Target, the killer toxin Kp4 domain-containing protein from Hypocreales: MKYSVILSFGSLAATTSALGINCRGSFACGGGSGNLINLKSIVDNIQPRDRFYPAQQQIACTGDTCAFFQNGASGTAEQVSADLQALLDHGCKKCGSVPTQPGNNVADGQLTVNYVSHPNCQGAC

Starting binder, a nanobody (VHH): QVQLVESGGGLVQAGDSLRLACAASGITDSLDVMGWFRQAPGKEREYIARIRIRRGKTYYADSVKGRYTISRDNAKNTAYLQMNSLKPEDTANYYCAAEEKNDGEYRDEDDAYWGQGTQVTVSS

Here is the predicted structure of the unmutated complex.
């Protein structure tokens, strides 16, 4: 008598991971250094306002917290100022990400404020 | 693969001190930062302190500044939290966290390594 094993296909529901504007980040965003208000002030003073930042280039740092574009996003200092204001308006205090494209989805491009192991600068990078 | 094990919790009286330890084991060469959080019943997890492993730089939450000190013994791969002048409000489960070096990848708290916690109870 042979036992047949019938493979049942259970449907694995694909979870849709659409993350919009958020205040998430490394646990190391905690502490007394690095915060969004300080980064906003730094970026507001960058000249010229159309200075361009490609993805993954650190834009500004305070302590070990930096702003940079991710997921293919890029933009000017003026755009970064607006994105940092959006994080502050959202209620974020230390870290977070804001979508750079319509649709409120950071996977389509984001400005990110997060802890980094090697800040390139203090102030404007 | 990193495992974190906390120790040193217990029951103490208000005004007492305790020293917590967080021992890291496994493949620890890439760790960059270790830290402590606490969670009281019915409350959100609260950041306490962190230390940069190689540079030794420390950061503290305002709620514990001046009472708590974080330190590290690099030879033992162990971070310590010295807690002085304990108050009943410090009663919580204390968790250790660690992260590997990262300079541009998206991450949040769920991307860290976490210990299972050690209970601190401060009686009045």
């Amino acid at each position: 008598m042979k036992y047949s094993v019938i493979l049942s296909f259970g449907s694995l529901a694909a979870t849709t991971s659409a993350l919009g504007i958020n205040c998430r980040g490394s646990f190391a965003c905690g502490g007394g250094s690095g915060n969004l208000i300080n980064l906003k002030s730094i970026v507001d003073n960058i000249q010229p306002r159309d200075r361009f930042y490609p993805a993954q280039q650190q834009i500004a740092c305070t302590g070990d917290t930096c702003a940079f574009f991710q997921n293919g996003a890029s933009g000017t200092a003026e755009q970064v100022s607006a994105d940092l204001q959006a994080l502050l308006d959202h209620g974020c205090k230390k870290c977070g990400s804001v979508p750079t494209q319509p649709g409120n989805n950071v996977a389509d491009g984001q400005l990110t404020v997060n802890y980094v192991s090697h800040p390139n600068c203090q102030g404007a990078c | 693969q990193v495992q974190l094990v906390e120790s040193g919790g217990g029951l103490v009286q208000a005004g007492d001190s305790l020293r917590l330890a967080c021992a890291a084991s496994g493949i620890t060469d890439s760790l960059d930062v270790m830290g402590w959080f606490r969670q009281a019943p019915g409350k959100e997890r609260e950041y306490i302190a962190r230390i940069r492993i190689r540079r030794g730089k420390t950061y503290y939450a305002d709620s514990v500044k001046g009472r708590y000190t974080i330190s590290r013994d690099n030879a033992k791969n162990t971070a310590y939290l010295q807690m002085n002048s304990l108050k009943p409000e410090d009663t919580a489960n204390y968790y250790c966290a660690a992260e590997e070096k990262n300079d541009g990848e998206y991450r949040d708290e769920d991307d860290a390594y976490w210990g299972q916690g050690t209970q601190v109870t401060v009686s009045s």

The site is mostly loops: target R24 to S26, G30, G31, D64 and V116 to P119. A short helix adds F27 and A28, and strands add F68, Q70, N114 and Y115. The binder meets it with all three CDR loops and framework residues F37 and Y47.

Residues are numbered sequentially along each chain, not by an antibody scheme, and every change is made in the binder. All structures and outcomes here come from computation, not from experiment. The starting design is the current lead until a mutant improves on it.

## Mutant 1

What does D32->N/R50->Q/R52->Y do in CDR1 and CDR2?

Prediction: The mutant is predicted to bind more weakly. Binder N32 keeps a hydrogen bond to target Y115 but loses S117, while Q50 still bonds to the target backbone. Y52 replaces arginine's salt bridge to target D64 with a neutral hydrogen bond and gives up its bonds to Y115 and S117. The lost charge pair may contribute.

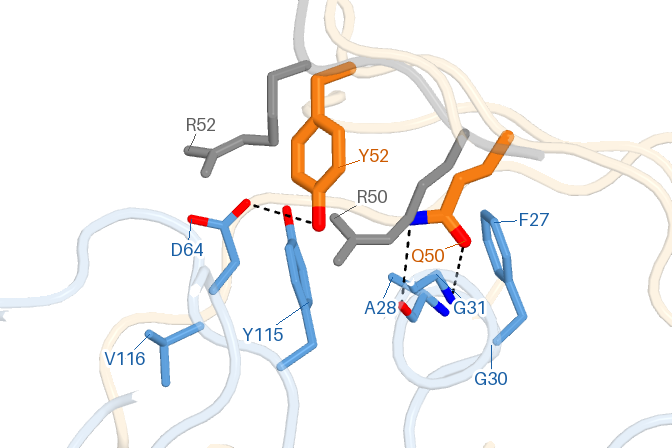
R50->Q/R52->Y near target A28, D64 and Y115, with old side chains gray, new ones orange and target residues blue. Throughout, dashed lines are the polar contacts of just the one model drawn; some don't hold up in repeat predictions, and the text doesn't count them.

## Mutant 2

How does R55->L/Y59->N/A97->G/E99->D fare?

Prediction: Binding is predicted to stay about the same, so the current lead stays. CDR2 positions 55 and 59 release target D64, but binder K57 forms a salt bridge there. In CDR3, G97 hardly reaches target F27, and the shorter D99 loses its bond to S26, while binder W114 settles against F27. These replacement contacts may offset the losses.

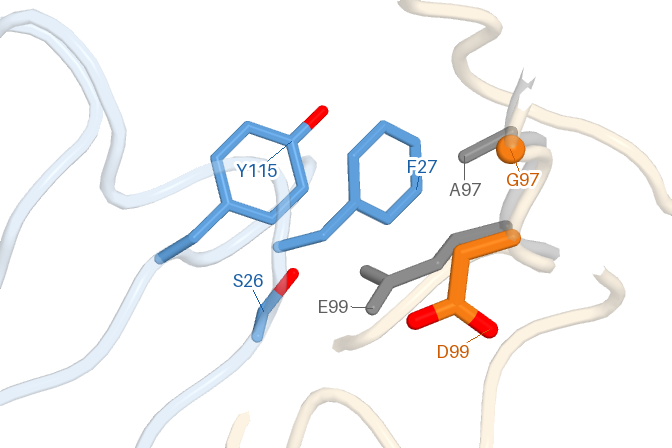
E99->D/A97->G beside target S26, F27 and Y115.

## Mutant 3

What follows from A97->M/N102->Y/D103->Q/R107->T, all in CDR3?

Prediction: These changes are predicted to diminish binding greatly, and no reliable complex emerges. In the current lead, A97 touches target F27, N102 and D103 bond to S117, and R107's backbone holds S26 and N114. Without a trustworthy structure, we cannot tell which disturbance matters.

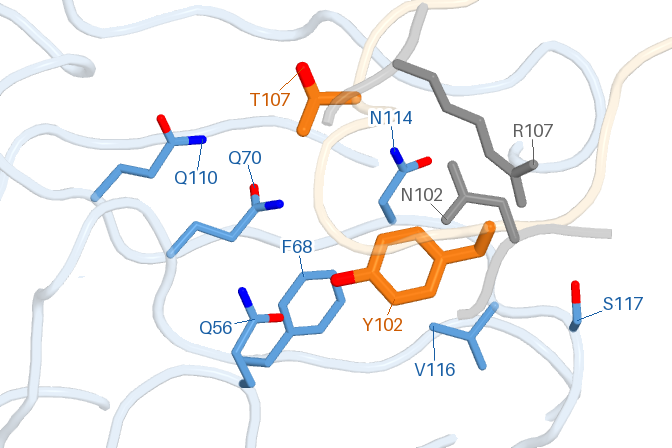
R107->T/N102->Y with target Q70, N114, V116 and S117.

## Mutant 4

Where does R52->S/G104->W/Y106->P/R107->S lead?

Prediction: This mutant is predicted to bind more weakly. Binder W104 gains contact with target Q56 to Q58, P106 rests against Q70, and S107 keeps the backbone bond to S26 but not N114. Serine at 52 is too short for target D64 and only grazes Y115. The added surface apparently fails to repay the lost polar contacts.

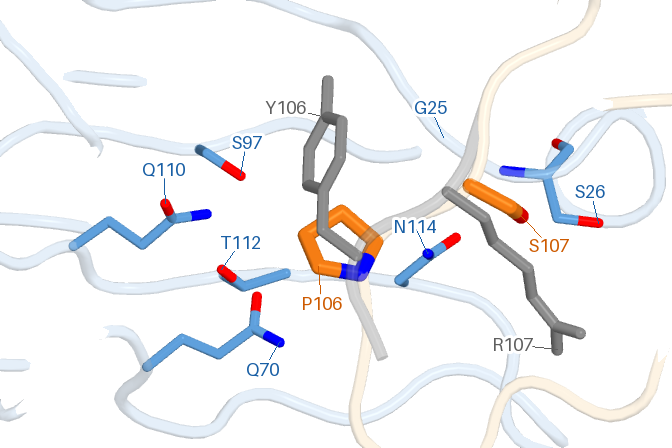
R107->S/Y106->P near target G25, S26, Q70 and N114.

## Mutant 5

What happens with R52->D/Y59->F/K101->R?

Prediction: The combination is predicted to diminish binding. Binder D52 puts a negative charge beside target D64, where arginine supplied a positive partner, so repulsion is a likely cost. F59 lacks the hydroxyl that bonded to D64 and lies against target G30 and G31 instead. Position 101 remains peripheral.

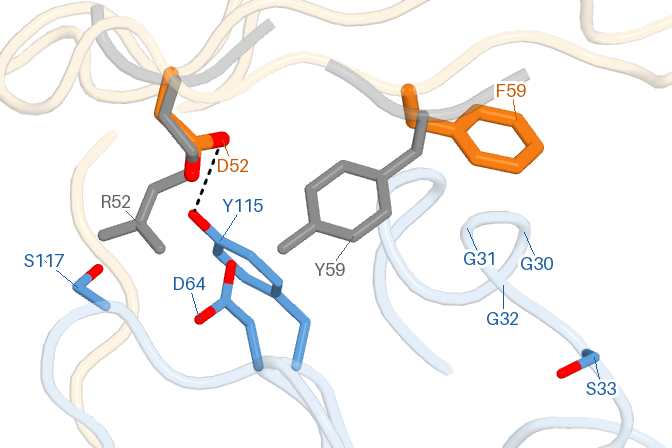
R52->D/Y59->F near target G30, G31, D64 and Y115.

## Mutant 6

How does the binder respond to D32->N/Y59->T/E100->Q/D108->N?

Prediction: It is predicted to bind far more weakly, with no dependable binding geometry. Three acids become amides, including D108, whose charge paired with target R24, and D32, which bonded to Y115 and S117. Threonine also replaces the tyrosine that reached target D64. The effects cannot be separated.

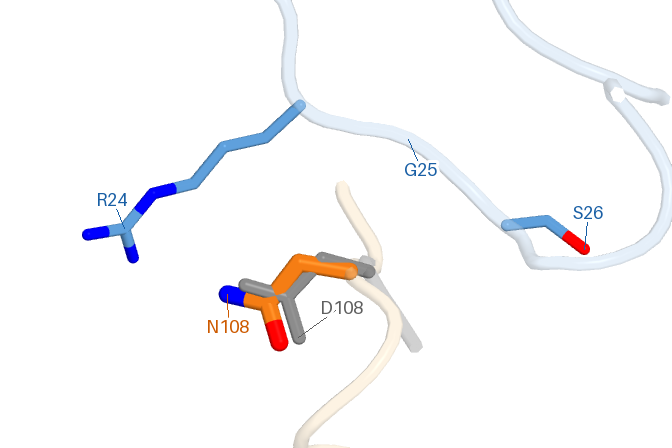
D108->N beside target R24, G25 and S26.

## Mutant 7

What should we expect from D32->H/R50->Y/A97->M/E100->M?

Prediction: Binding is predicted to be much weaker, and the model cannot place the binder with confidence. Binder R50 bonded to the backbone of target A28 and G30, which a rigid tyrosine may struggle to match. Methionine at 97, beside target F27, also appears in mutant 3, but neither mutant isolates it.

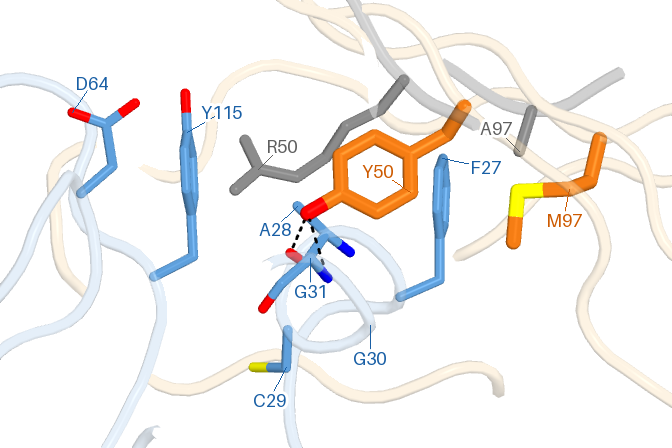
R50->Y/A97->M around target F27, A28 and G30.

## Mutant 8

What is the effect of D32->E/N102->G/D108->R?

Prediction: The set is predicted to diminish binding sharply. Binder E32 keeps the bond to target Y115 but not the one to S117, and G102 loses its backbone bonds to S117. R108 loses the salt bridge to target R24, as expected of like charges. Both ends of the site seem to loosen.

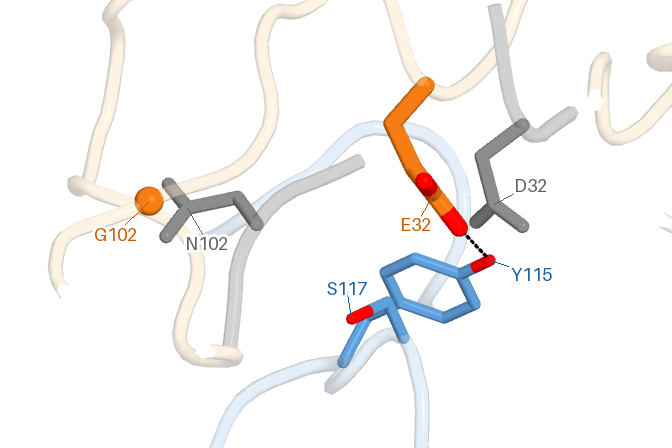
D32->E/N102->G next to target Y115 and S117.

## Mutant 9

How does R52->H/E105->T/D108->A compare?

Prediction: The mutant is predicted to bind more weakly. Binder H52, shorter than arginine and mostly uncharged, only brushes target D64 and Y115. A108 cannot pair with target R24, and position 105 makes little contact either way. Losing salt bridges of both polarities plausibly explains the decline.

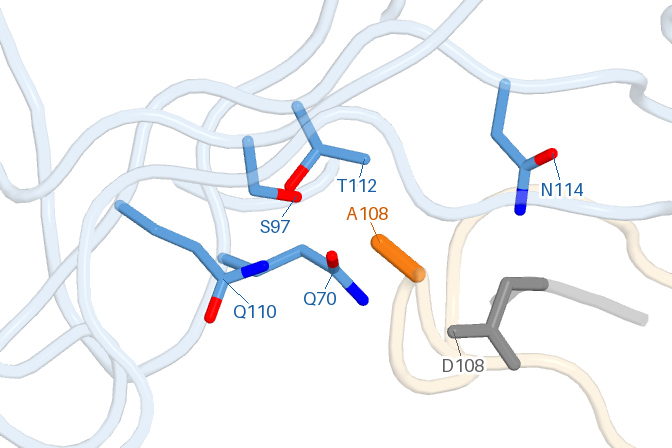
D108->A, with the old binder overlaid on the new pose, and target Q70, Q110 and N114.

## Mutant 10

What comes of A97->L/K101->T/R107->Y in CDR3?

Prediction: These changes are predicted to boost binding, and the mutant becomes the current lead. Leucine offers target F27 more hydrophobic surface than alanine, and T101 rests against target S117, which lysine scarcely met. Position 107 trades its backbone bonds to target S26 and N114 for one to G25, and also bonds to Q110. Any of these could help.

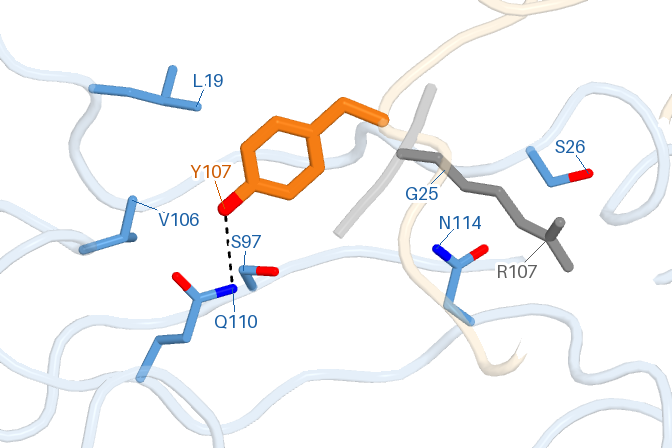
R107->Y among target G25, S26, Q110 and N114.

## Mutant 11

Starting from this new lead, what does R50->K/G104->A/Y107->L do?

Prediction: The mutant is predicted to bind far more weakly. Binder K50 preserves arginine's bonds to the backbone of target A28 and G30. A104 loses the backbone bond that glycine makes to target N114 in the current lead, and L107 shifts from G25 back to S26 and N114. Perhaps CDR3 needs glycine's flexibility to sit well.

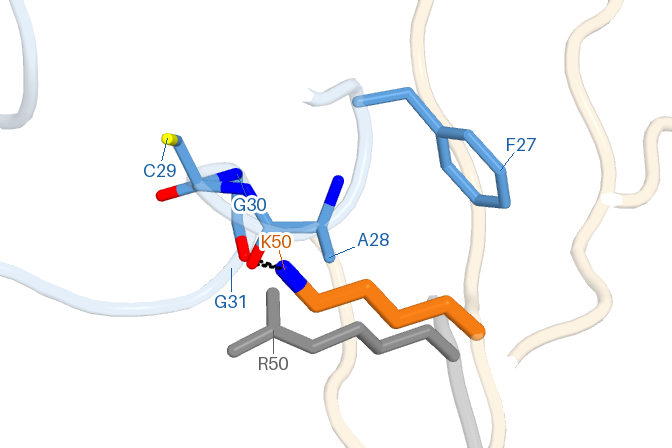
R50->K beside target F27, A28 and G30.

## Mutant 12

What about G35->R/R54->D/Y59->F/D103->T, spanning all three CDRs?

Prediction: Together they are predicted to diminish binding severely, leaving no credible docked structure. None of these positions has a firm contact in the current lead, so lost bonds do not explain this. Binder G35 lies close to target F27, however, where arginine may not fit.

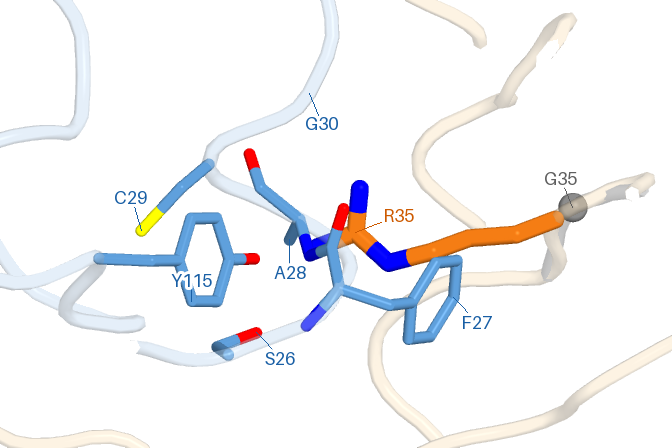
G35->R, with the mutant overlaid on the earlier design's pose, near target F27 and A28.

## Mutant 13

Where does R50->K/L97->I/D103->N/Y107->A take us?

Prediction: This mutant is predicted to bind more tightly and becomes the current lead. Binder K50 keeps target A28 but releases G30, I97 stays against F27, and N103 remains marginal. A107 loses target Q110 yet keeps the backbone bond to G25, so tyrosine's ring is dispensable. Binder V33 and Y47 regain contact with target Y115 and G31, possibly reflecting a closer fit. Lysine's presence here suggests that mutant 11 suffered from its CDR3 changes.

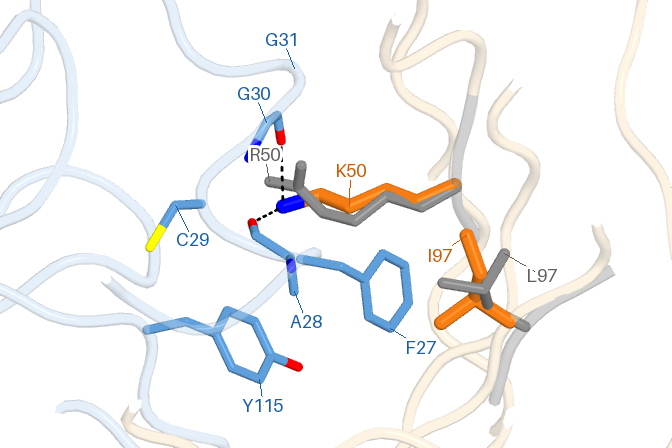
R50->K/L97->I around target F27, A28 and Y115.

## Mutant 14

How does T101->I/G104->Y/Y106->K/A107->S play out?

Prediction: Binding is predicted to be much weaker, so the current lead stays. Binder I101 touches target S117 and Y104 reaches Q58. But positions 104 and 106 lose their backbone bonds to target N114, and 106 also lets go of S26. S107 takes over those partners and abandons G25, a shift resembling that in mutant 11.

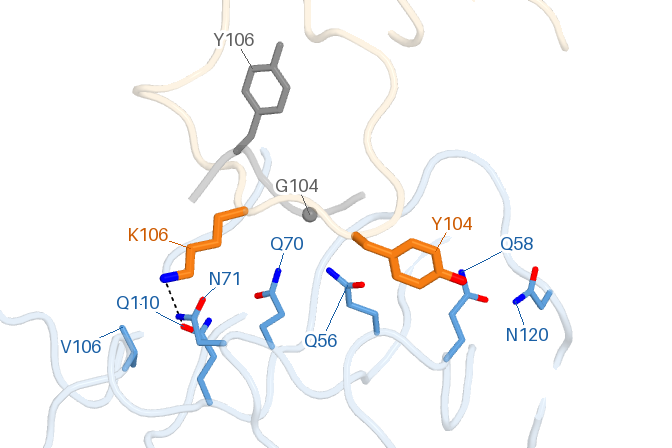
Y106->K/G104->Y, with the old binder overlaid on the new pose, near target Q58, Q70 and Q110.

## Mutant 15

What results from D32->T/N103->Y/G104->D/D108->G?

Prediction: The changes are predicted to diminish binding greatly, and no convincing complex forms. They remove the aspartate bonded to target Y115 and S117, the glycine bonded to N114 and the charge paired with R24, while adding bulk near F68. Several causes are plausible.

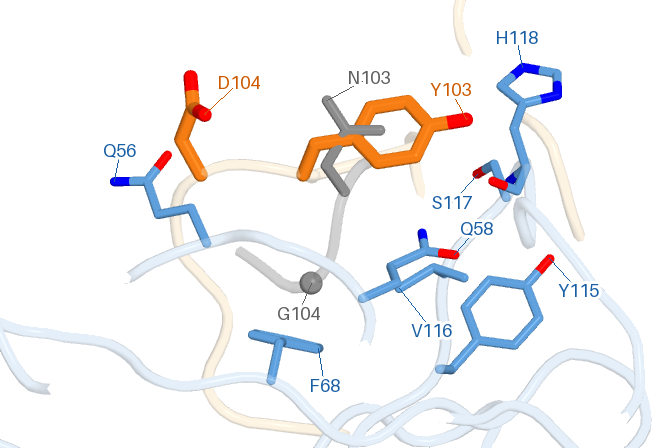
N103->Y/G104->D, with the mutant overlaid on the earlier design's pose, near target F68, Y115 and V116.

## What the target wants

The best design is mutant 13, which carries R50->K/A97->I/K101->T/D103->N/R107->A relative to the start. It is predicted to bind far more tightly, with a confidently modelled interface.

Final sequence: QVQLVESGGGLVQAGDSLRLACAASGITDSLDVMGWFRQAPGKEREYIAKIRIRRGKTYYADSVKGRYTISRDNAKNTAYLQMNSLKPEDTANYYCIAEETNNGEYADEDDAYWGQGTQVTVSS

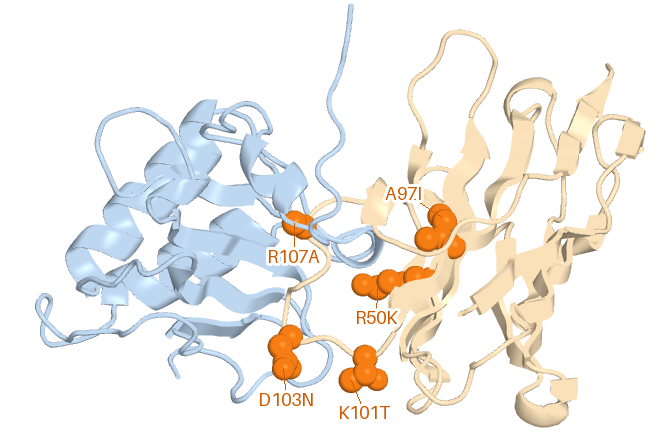
The final complex, with the target pale blue, the binder pale orange and side chains that differ from the start as orange spheres.

Because changes always came in groups, each preference is an inference. The predictions favor a hydrophobic cradle for target F27, built from binder V33, F37 and leucine or isoleucine at 97, flanked by E99 and E109. Around it they favor complementary polar groups: binder R52 against target D64 and Y115, D108 against R24, and D32 against Y115 and S117. Every mutant replacing one of those three binder residues fares worse. Position 50 suits arginine or lysine, facing the backbone of target A28.

CDR3 relies heavily on its backbone: N102 bonds to target S117, G104 and Y106 to N114, and A107 and E109 to G25. The predictions favor keeping N102, G104 and Y106, while 107 can be tyrosine or alanine. They disfavor any side chain tried at 104, like charges facing target D64 or R24 and, less certainly, methionine at 97 or arginine at 35.